A phenylalanine on one of the target's helices lay at the binding site, alongside a β-strand that the binder paired with. The target was phosphoglycolate phosphatase from the Bacillus cereus group, possibly a single domain of it, and the design was an 83-residue minibinder. All structures and binding outcomes reported here were computed, not measured.

Target sequence: MPQTKYRYAATSSRKTWLDLTKCAVIGDRWTDIVAGATVHATTILVRTGAGYDALHTYRDKWAHIEPNYIAENFEDATNWVLNQL

Starting binder sequence: DEEEEYDLYIIFSMEVTIKDKNGEPREEEIEYALPVRKDNTAEEMLEEVEENLSPVFKRALDEDALDFFNAIKKLIAKIVERR

Co-folded model of the target and the binder:
């Protein structure tokens, strides 16, 4: 049985069975947040990893987008998402 | 109504620094989509995550990659707990 990755669900409809209004995107890159916001998913940017630069160096590239939450790390992001359920 | 019900579909996305085949650091983009369904068990979800992400995280060179992996595991446990 071939191994299947779920890394590209937002970019491949064949690999997803999702309703995008029931999606949460948790990421550290501003492009991920923009992609999620464009399809009206809930978006969470984490400050760890690339998130610091997304919020500082690159903030002007996505100035028209506000994430739904800015998390200190992935654990904070997942706790926030669970509280929204 | 019933055939496609799930609580949410969580997309995790980050860049990690990994060791390539030559031992040199390189940045790799990781995207992982976790479908949360009412009928999934924690064991099934954790096994899928381990199978799909473990090869990348065995090569990871930074702490953010470990935090990312651990956060996914914690989320799965909490989702099952809240059912």
């Amino acid at each position: 049985m071939p191994q299947t990755k779920y890394r590209y669900a937002a970019t491949s409809s064949r690999k997803t069975w999702l309703d995008l209004t029931k999606c949460a995107v948790i990421g550290d890159r501003w492009t991920d947040i923009v992609a999620g916001a464009t399809v009206h998913a809930t978006t969470i940017l984490v400050r760890t990893g690339a998130g610091y630069d997304a919020l500082h160096t690159y903030r002007d590239k996505w100035a028209h987008i506000e994430p739904n939450y800015i998390a200190e790390n992935f654990e904070d992001a997942t706790n926030w998402v669970l509280n929204q359920l | 109504d019933e055939e496609e019900e799930y609580d949410l579909y969580i997309i995790f996305s980050m860049e990690v620094t990994i060791k390539d085949k030559n031992g040199e650091p390189r940045e790799e983009e990781i995207e992982y989509a976790l479908p949360v369904r009412k009928d999934n068990t924690a064991e099934e979800m954790l096994e899928e995550v381990e199978e799909n992400l473990s090869p990348v995280f065995k090569r990871a060179l930074d702490e953010d990659a470990l935090d990312f992996f651990n956060a996914i595991k914690k989320l799965i446990a909490k989702i099952v707990e809240r059912r």

In the starting model, the binder's first strand formed backbone hydrogen bonds with target K22, A24, I26 and D28. Its second helix lay against target F74, E75, T78, N79 and L82, while binder E29, on the second strand, formed a salt bridge with target R29. Each mutant was made from the best design so far and compared with it.

The first mutant changed E to L at position 15, on the first strand, where the glutamate only grazed target D28 and R29. With leucine, the binder was predicted to grip the target about as well, and the mutation was not kept. The pose shifted, but leucine made equally marginal contact, probably because these charged neighbours offered little nonpolar surface.

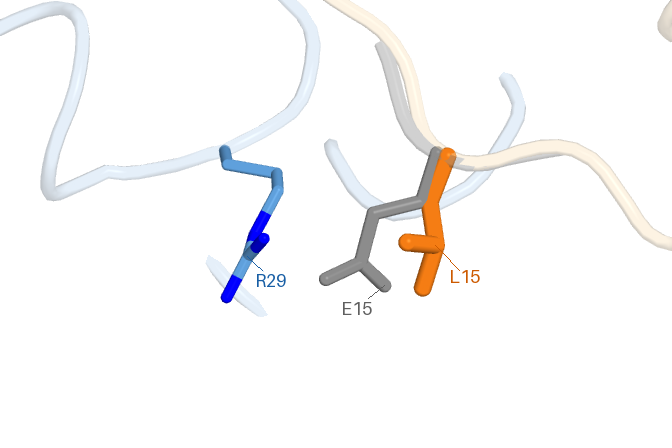
E to L at binder position 15 beside target R29, with the old side chain in gray, the new one in orange and the target in blue. Dashes in these pictures mark polar contacts in a single prediction; the discussion ignores those that don't recur across predictions.

Binder F68, on the second helix, rested against target F74 and was changed from F to M. For this binder, the mutation helped predicted binding, giving a new best design so far. Methionine retained the F74 contact, and in a shifted pose binder A71 also reached target E75. A flexible side chain may have settled against the target's ring more easily than another rigid ring.

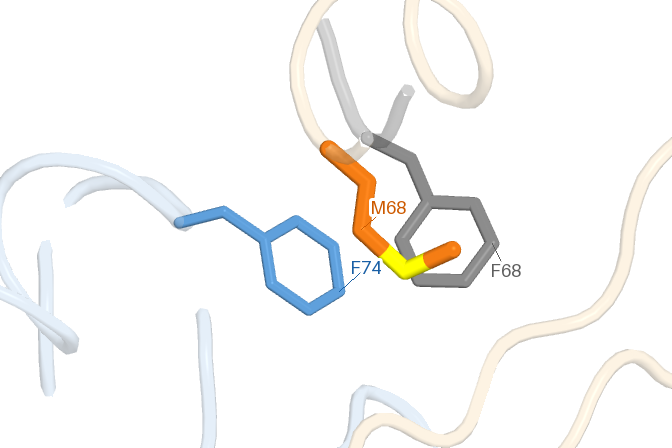
F to M at binder position 68, with target F74.

The mutation N to D at position 52 altered a first-helix residue that had a backbone hydrogen bond with target T11. The mutant and the best design so far were predicted to bind about equally, so asparagine stayed. Aspartate lacked that bond and only brushed target Q3 and R7, suggesting that the bond contributed little.

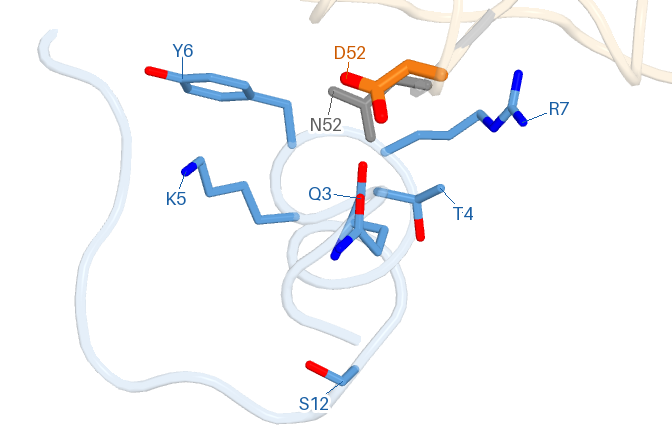
N to D at binder position 52, with target Q3 to R7 and S12.

One mutant combined S to A at position 54, a first-helix site without steady target contact, with M to F at position 68, against target F74. The pair gave a predicted loss of affinity and was discarded. A54 remained out of contact, F68 still met F74, and binder D64 lost its hydrogen bond to the backbone of target G49. The earlier comparison at position 68 made the returning phenylalanine the likelier cause.

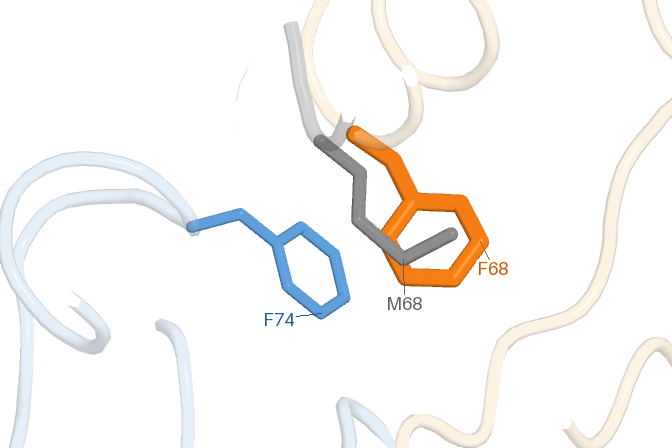
M to F at binder position 68, with target F74.

Binder A71, on the second helix, sat against target F74 and E75 and was changed from A to L. The predicted binding outlook was strongly negative, and alanine was retained. No reliable pose emerged. The helices probably approached too closely here to admit a larger side chain.

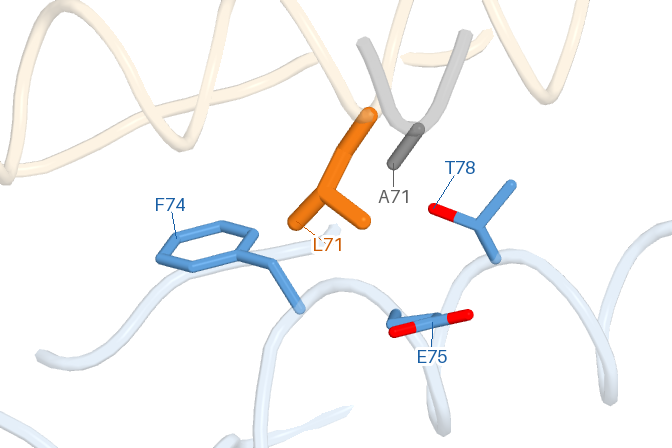
A to L at binder position 71, with target F74, E75 and T78.

The mutation E to A at position 31 shortened a second-strand residue that lightly touched target Y6, Y8, A9 and A10. It was binding-neutral in the model and was not adopted. Alanine merely grazed Y6, so the glutamate's loose contacts with this loop appeared dispensable.

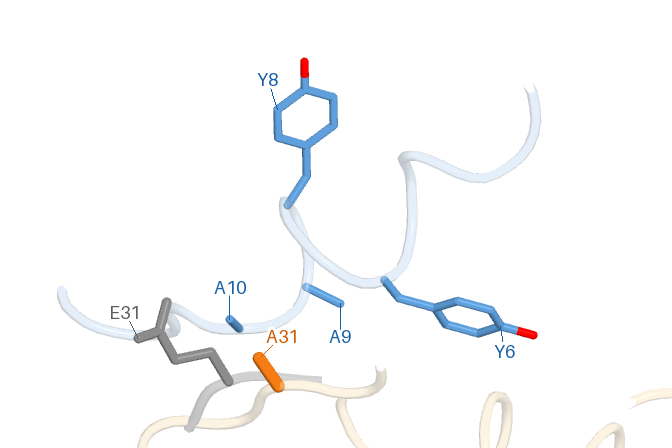
E to A at binder position 31, with target Y6, Y8, A9 and A10.

Another mutant changed E to R at position 15, where the glutamate made only glancing contact with target D28. With arginine, the expected grip on the target was about the same, and glutamate stayed. R15 formed a backbone hydrogen bond with D28 but brought positive charge close to target R29, effects that may have cancelled.

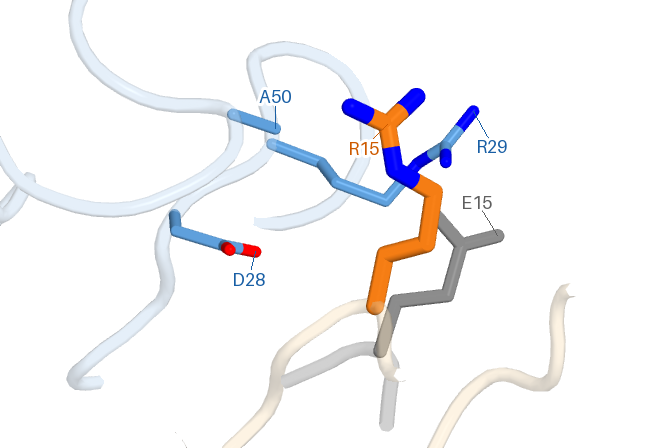
E to R at binder position 15, with target D28, R29 and A50.

The mutation Y to W at position 9 enlarged a first-strand residue that lay against target L18 and paired through its backbone with target K22 and A24. For this binder, it made no clear difference to predicted binding and was left behind. Tryptophan preserved these interactions and also touched target C23. The backbone pairing, available to either residue, probably mattered more than ring size.

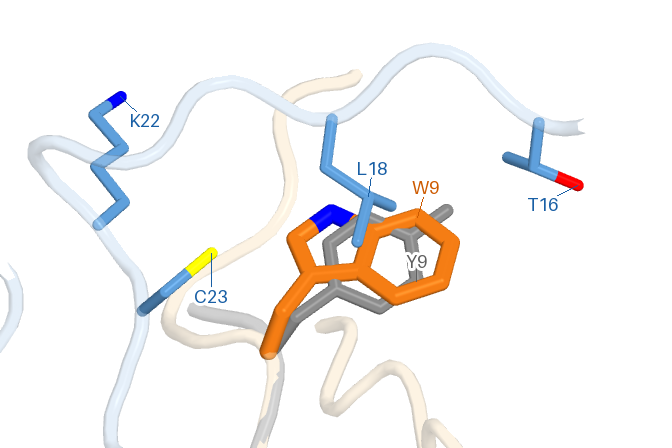
Y to W at binder position 9, with target T16, L18, K22 and C23.

Binder M14, on the first strand, contacted target F74 and was changed from M to Q. The mutant was predicted to bind more tightly and became the best design so far. Glutamine touched target D28 as well as F74, although the bond from binder D64 to target G49 was lost. A long side chain with a polar tip plausibly suited this boundary between aromatic and charged surface.

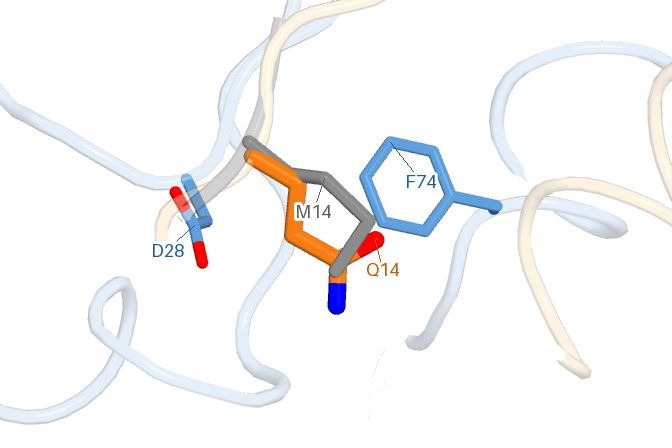
M to Q at binder position 14, with target D28 and F74.

A double mutant carried N to V at position 52, which barely reached target T11, and L to M at position 75, which lay on target T78 and L82 from the second helix. Predicted affinity was essentially unchanged, and neither mutation was kept. V52 brushed target Y8, while M75 added target V81 to the leucine's contacts. As the pose shifted, binder I10 exchanged V81 for target A24, so packing may have been redistributed without net benefit.

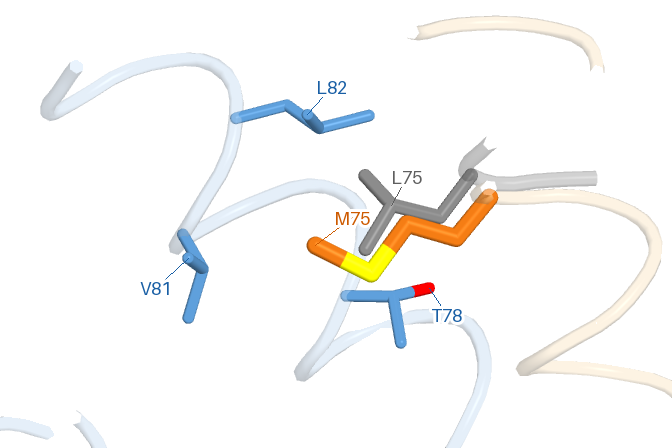
L to M at binder position 75, with target T78, V81 and L82.

The mutation V to P at position 56 affected a first-helix residue with no consistent target contact. The modelled binding outlook was negative, and valine remained. Proline made no steady contact either, so the contacts did not explain the loss. Lacking a backbone amide hydrogen, it may have distorted the helix.

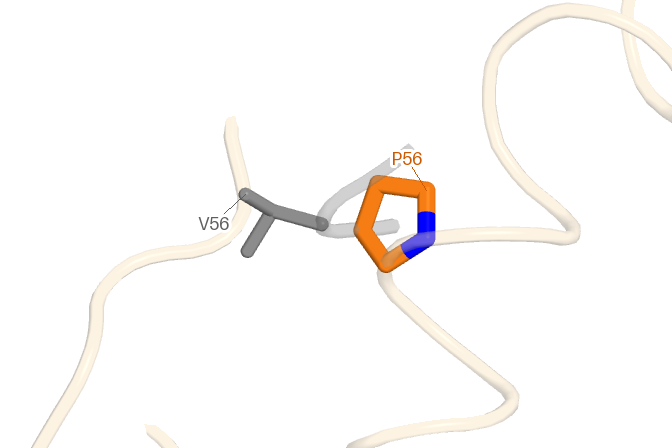
V to P at binder position 56, with no target residue near enough to be drawn.

Binder E31, now skimming target Y8 and T11, was changed from E to S. The mutation was predicted to be binding-neutral and was not retained. Serine had no lasting target contact, which, as with alanine, suggested that this side chain contributed little.

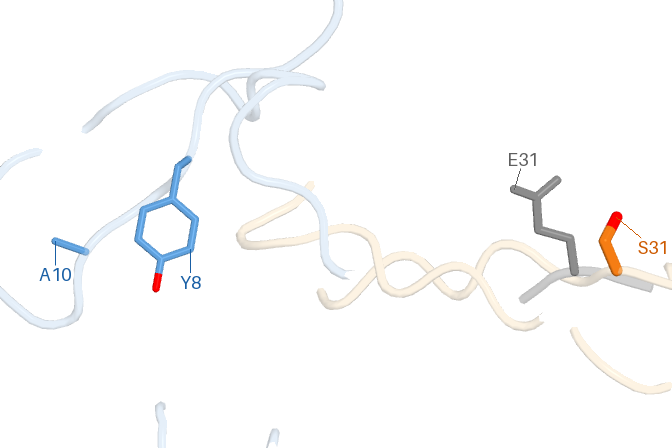
E to S at binder position 31, with target Y8 and A10.

The mutation E to K at position 15 replaced a glutamate that by then had a backbone hydrogen bond with target D28 and lay against target R29. With lysine, the binder was predicted to grip less well, so glutamate was kept. K15 still touched R29, now with like charge, and lacked the D28 bond. Arginine, tolerated in an earlier background, had made that bond, so uncompensated repulsion was a plausible cause.

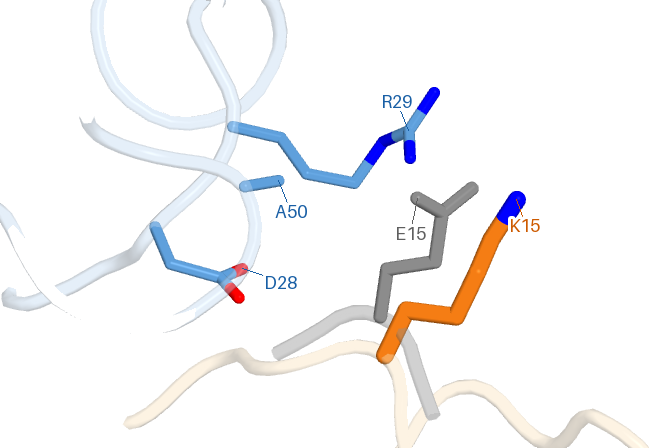
E to K at binder position 15, with target D28, R29 and A50.

One mutant paired L to F at position 8, a first-strand residue against target C23 and L85, with N to D at position 52, in faint contact with target T11. For this binder, the pair hindered predicted binding and was dropped. F8 additionally touched target K22 and A24, whereas D52 had no steady contact. Because D52 alone had been neutral earlier, suspicion fell on the ring, which may have crowded the paired strands.

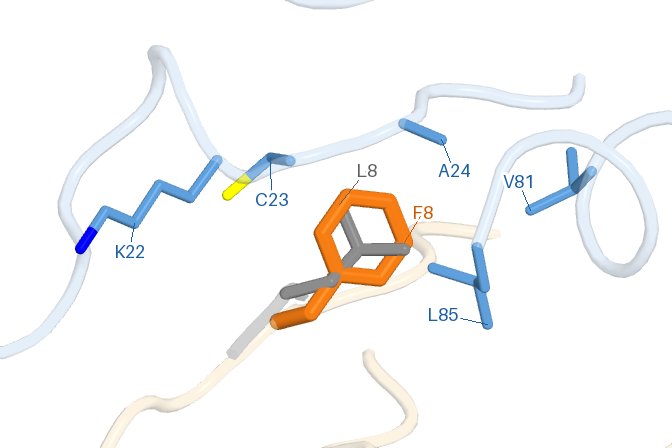
L to F at binder position 8, with target K22, C23, A24, V81 and L85.

Binder Q14, spanning target D28 and F74, was changed from Q to N. The mutant was expected to bind more weakly than the best design so far, which kept its glutamine. Asparagine touched F74 but not D28, and the return of the bond from binder D64 to target G49 did not make up the loss. Together with the methionine result, this suggested a need for both length and polarity.

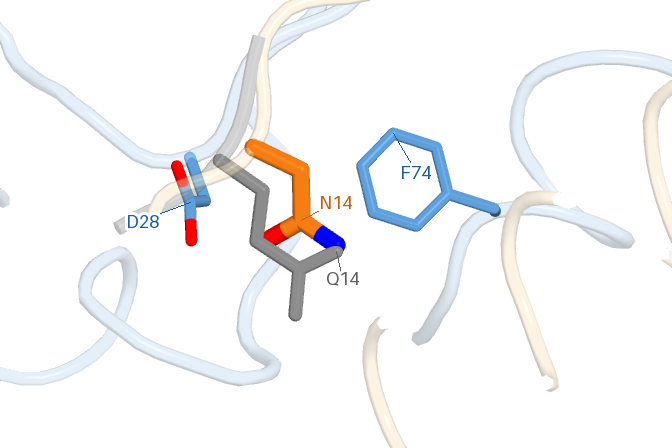
Q to N at binder position 14, with target D28 and F74.

The mutation I to V at position 10, where the first strand met target I26 and V81, was combined with A to R at position 77, a second-helix site without steady target contact. The pair gave a predicted gain in affinity and became the best design so far. V10 lay against target A24 and I26, while R77 remained out of contact. In the shifted pose, binder L8 reached target V81, binder E29 met target K5, and binder I30 met target Y8. Valine may have let the strand reseat, but neither mutation was tested alone, so the credit could not be assigned.

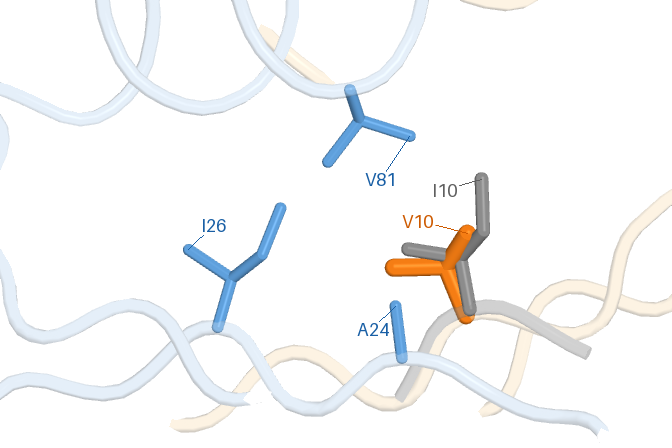
I to V at binder position 10, with target A24, I26 and V81.

Binder E29 touched target K5, formed a salt bridge with target R29 and lay near the like-charged target D32. It was changed from E to K. The predicted binding outlook was unfavourable, and glutamate was retained. Lysine bridged to D32 instead, but the K5 and R29 contacts disappeared, as did those of binder I30 and V56 with target Y8. An acid apparently suited this partly basic patch better.

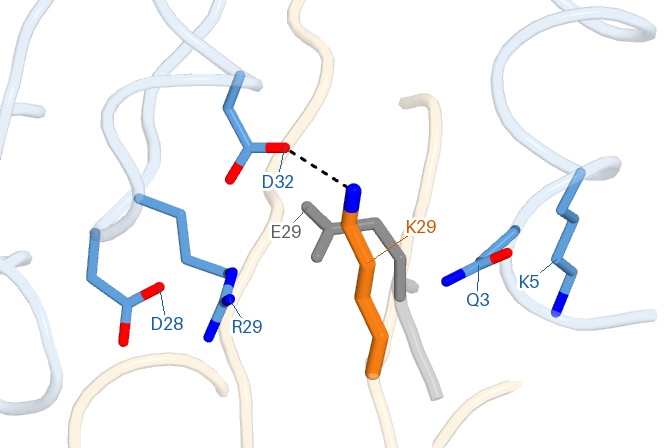
E to K at binder position 29, with target Q3, K5, D28, R29 and D32.

Another mutant altered the second helix with A to N at position 71, against target F74, and L to H at position 75, against target T78 and L82. The pair was a large loss for predicted binding and was rejected. The model could not place the binder with confidence. Polar groups may have been buried in a close, largely nonpolar contact, and asparagine, like leucine earlier, may have been too large at position 71. Their separate effects were unresolved.

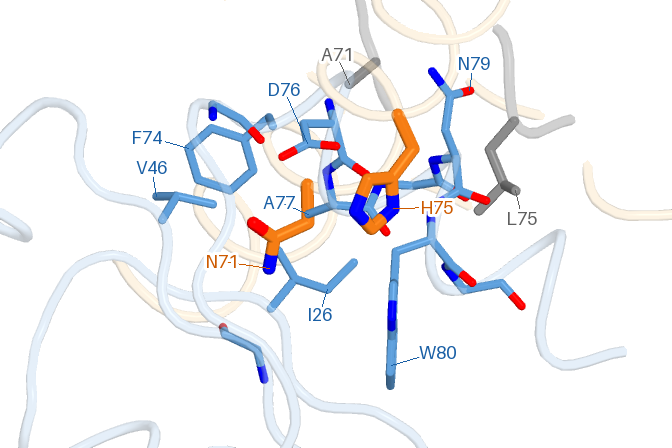
A to N at binder position 71 and L to H at 75, laid onto the earlier design's pose, with target residues including I26, F74, T78 and V81.

The mutation F to Q at position 12, which rested on target I26, F74 and T78, was combined with E to W at position 29, which touched target K5 and bridged to target R29. With both, the binder was predicted to grip far less well, and neither was kept. No dependable pose was obtained. The mutant lacked both a central hydrophobic ring and the acid needed for the salt bridge, and either loss could have been responsible.

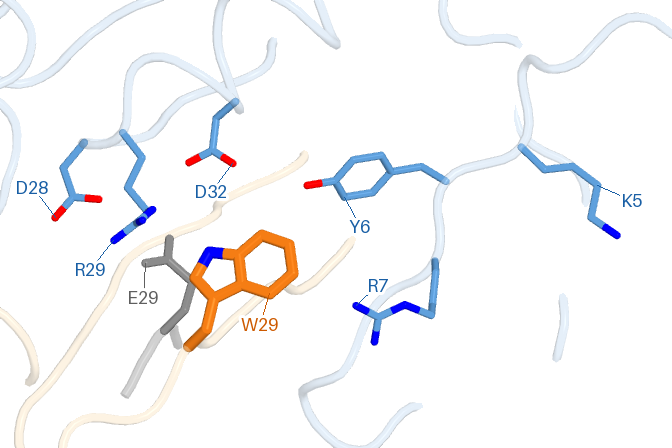
E to W at binder position 29, with target K5, Y6, R7, D28, R29 and D32.

The best design overall carried F to M at position 68, M to Q at 14, I to V at 10 and A to R at 77. It was predicted to bind far better than the starting design, with a confidently modelled interface.

Final binder sequence: DEEEEYDLYVIFSQEVTIKDKNGEPREEEIEYALPVRKDNTAEEMLEEVEENLSPVFKRALDEDALDMFNAIKKLIRKIVERR

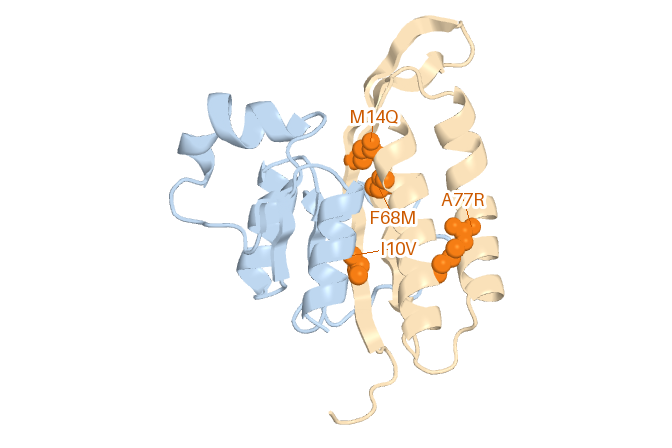
The final complex, with the target in pale blue, the binder in pale orange and side chains that differ from the start as orange spheres.

Overall, the predictions favoured a binder that paired its first strand with target A24, I26 and D28 through the backbone of positions 9, 11 and 13, and surrounded target F74 with well-fitted side chains. These were phenylalanine at 12, a long polar glutamine at 14, a flexible methionine at 68 and a small alanine at 71. Aliphatic residues at 8 and 10 covered target V81, A24 and I26, while leucine or methionine at 75 suited target T78 and L82. Acids at 29 and 15 complemented target R29, although 15 tolerated some alternatives. Binder K74, K78 and R82 made polar contacts with target E75, N79 and the L82 backbone but were never varied, and positions 31 and 52 appeared permissive.

The predictions argued against bulk at 71, phenylalanine at 68 and probably at 8, asparagine at 14, lysine at 15 or 29, and proline at 56. Polar replacements at 12 and 75 were also suspect, although they were tested only alongside other mutations.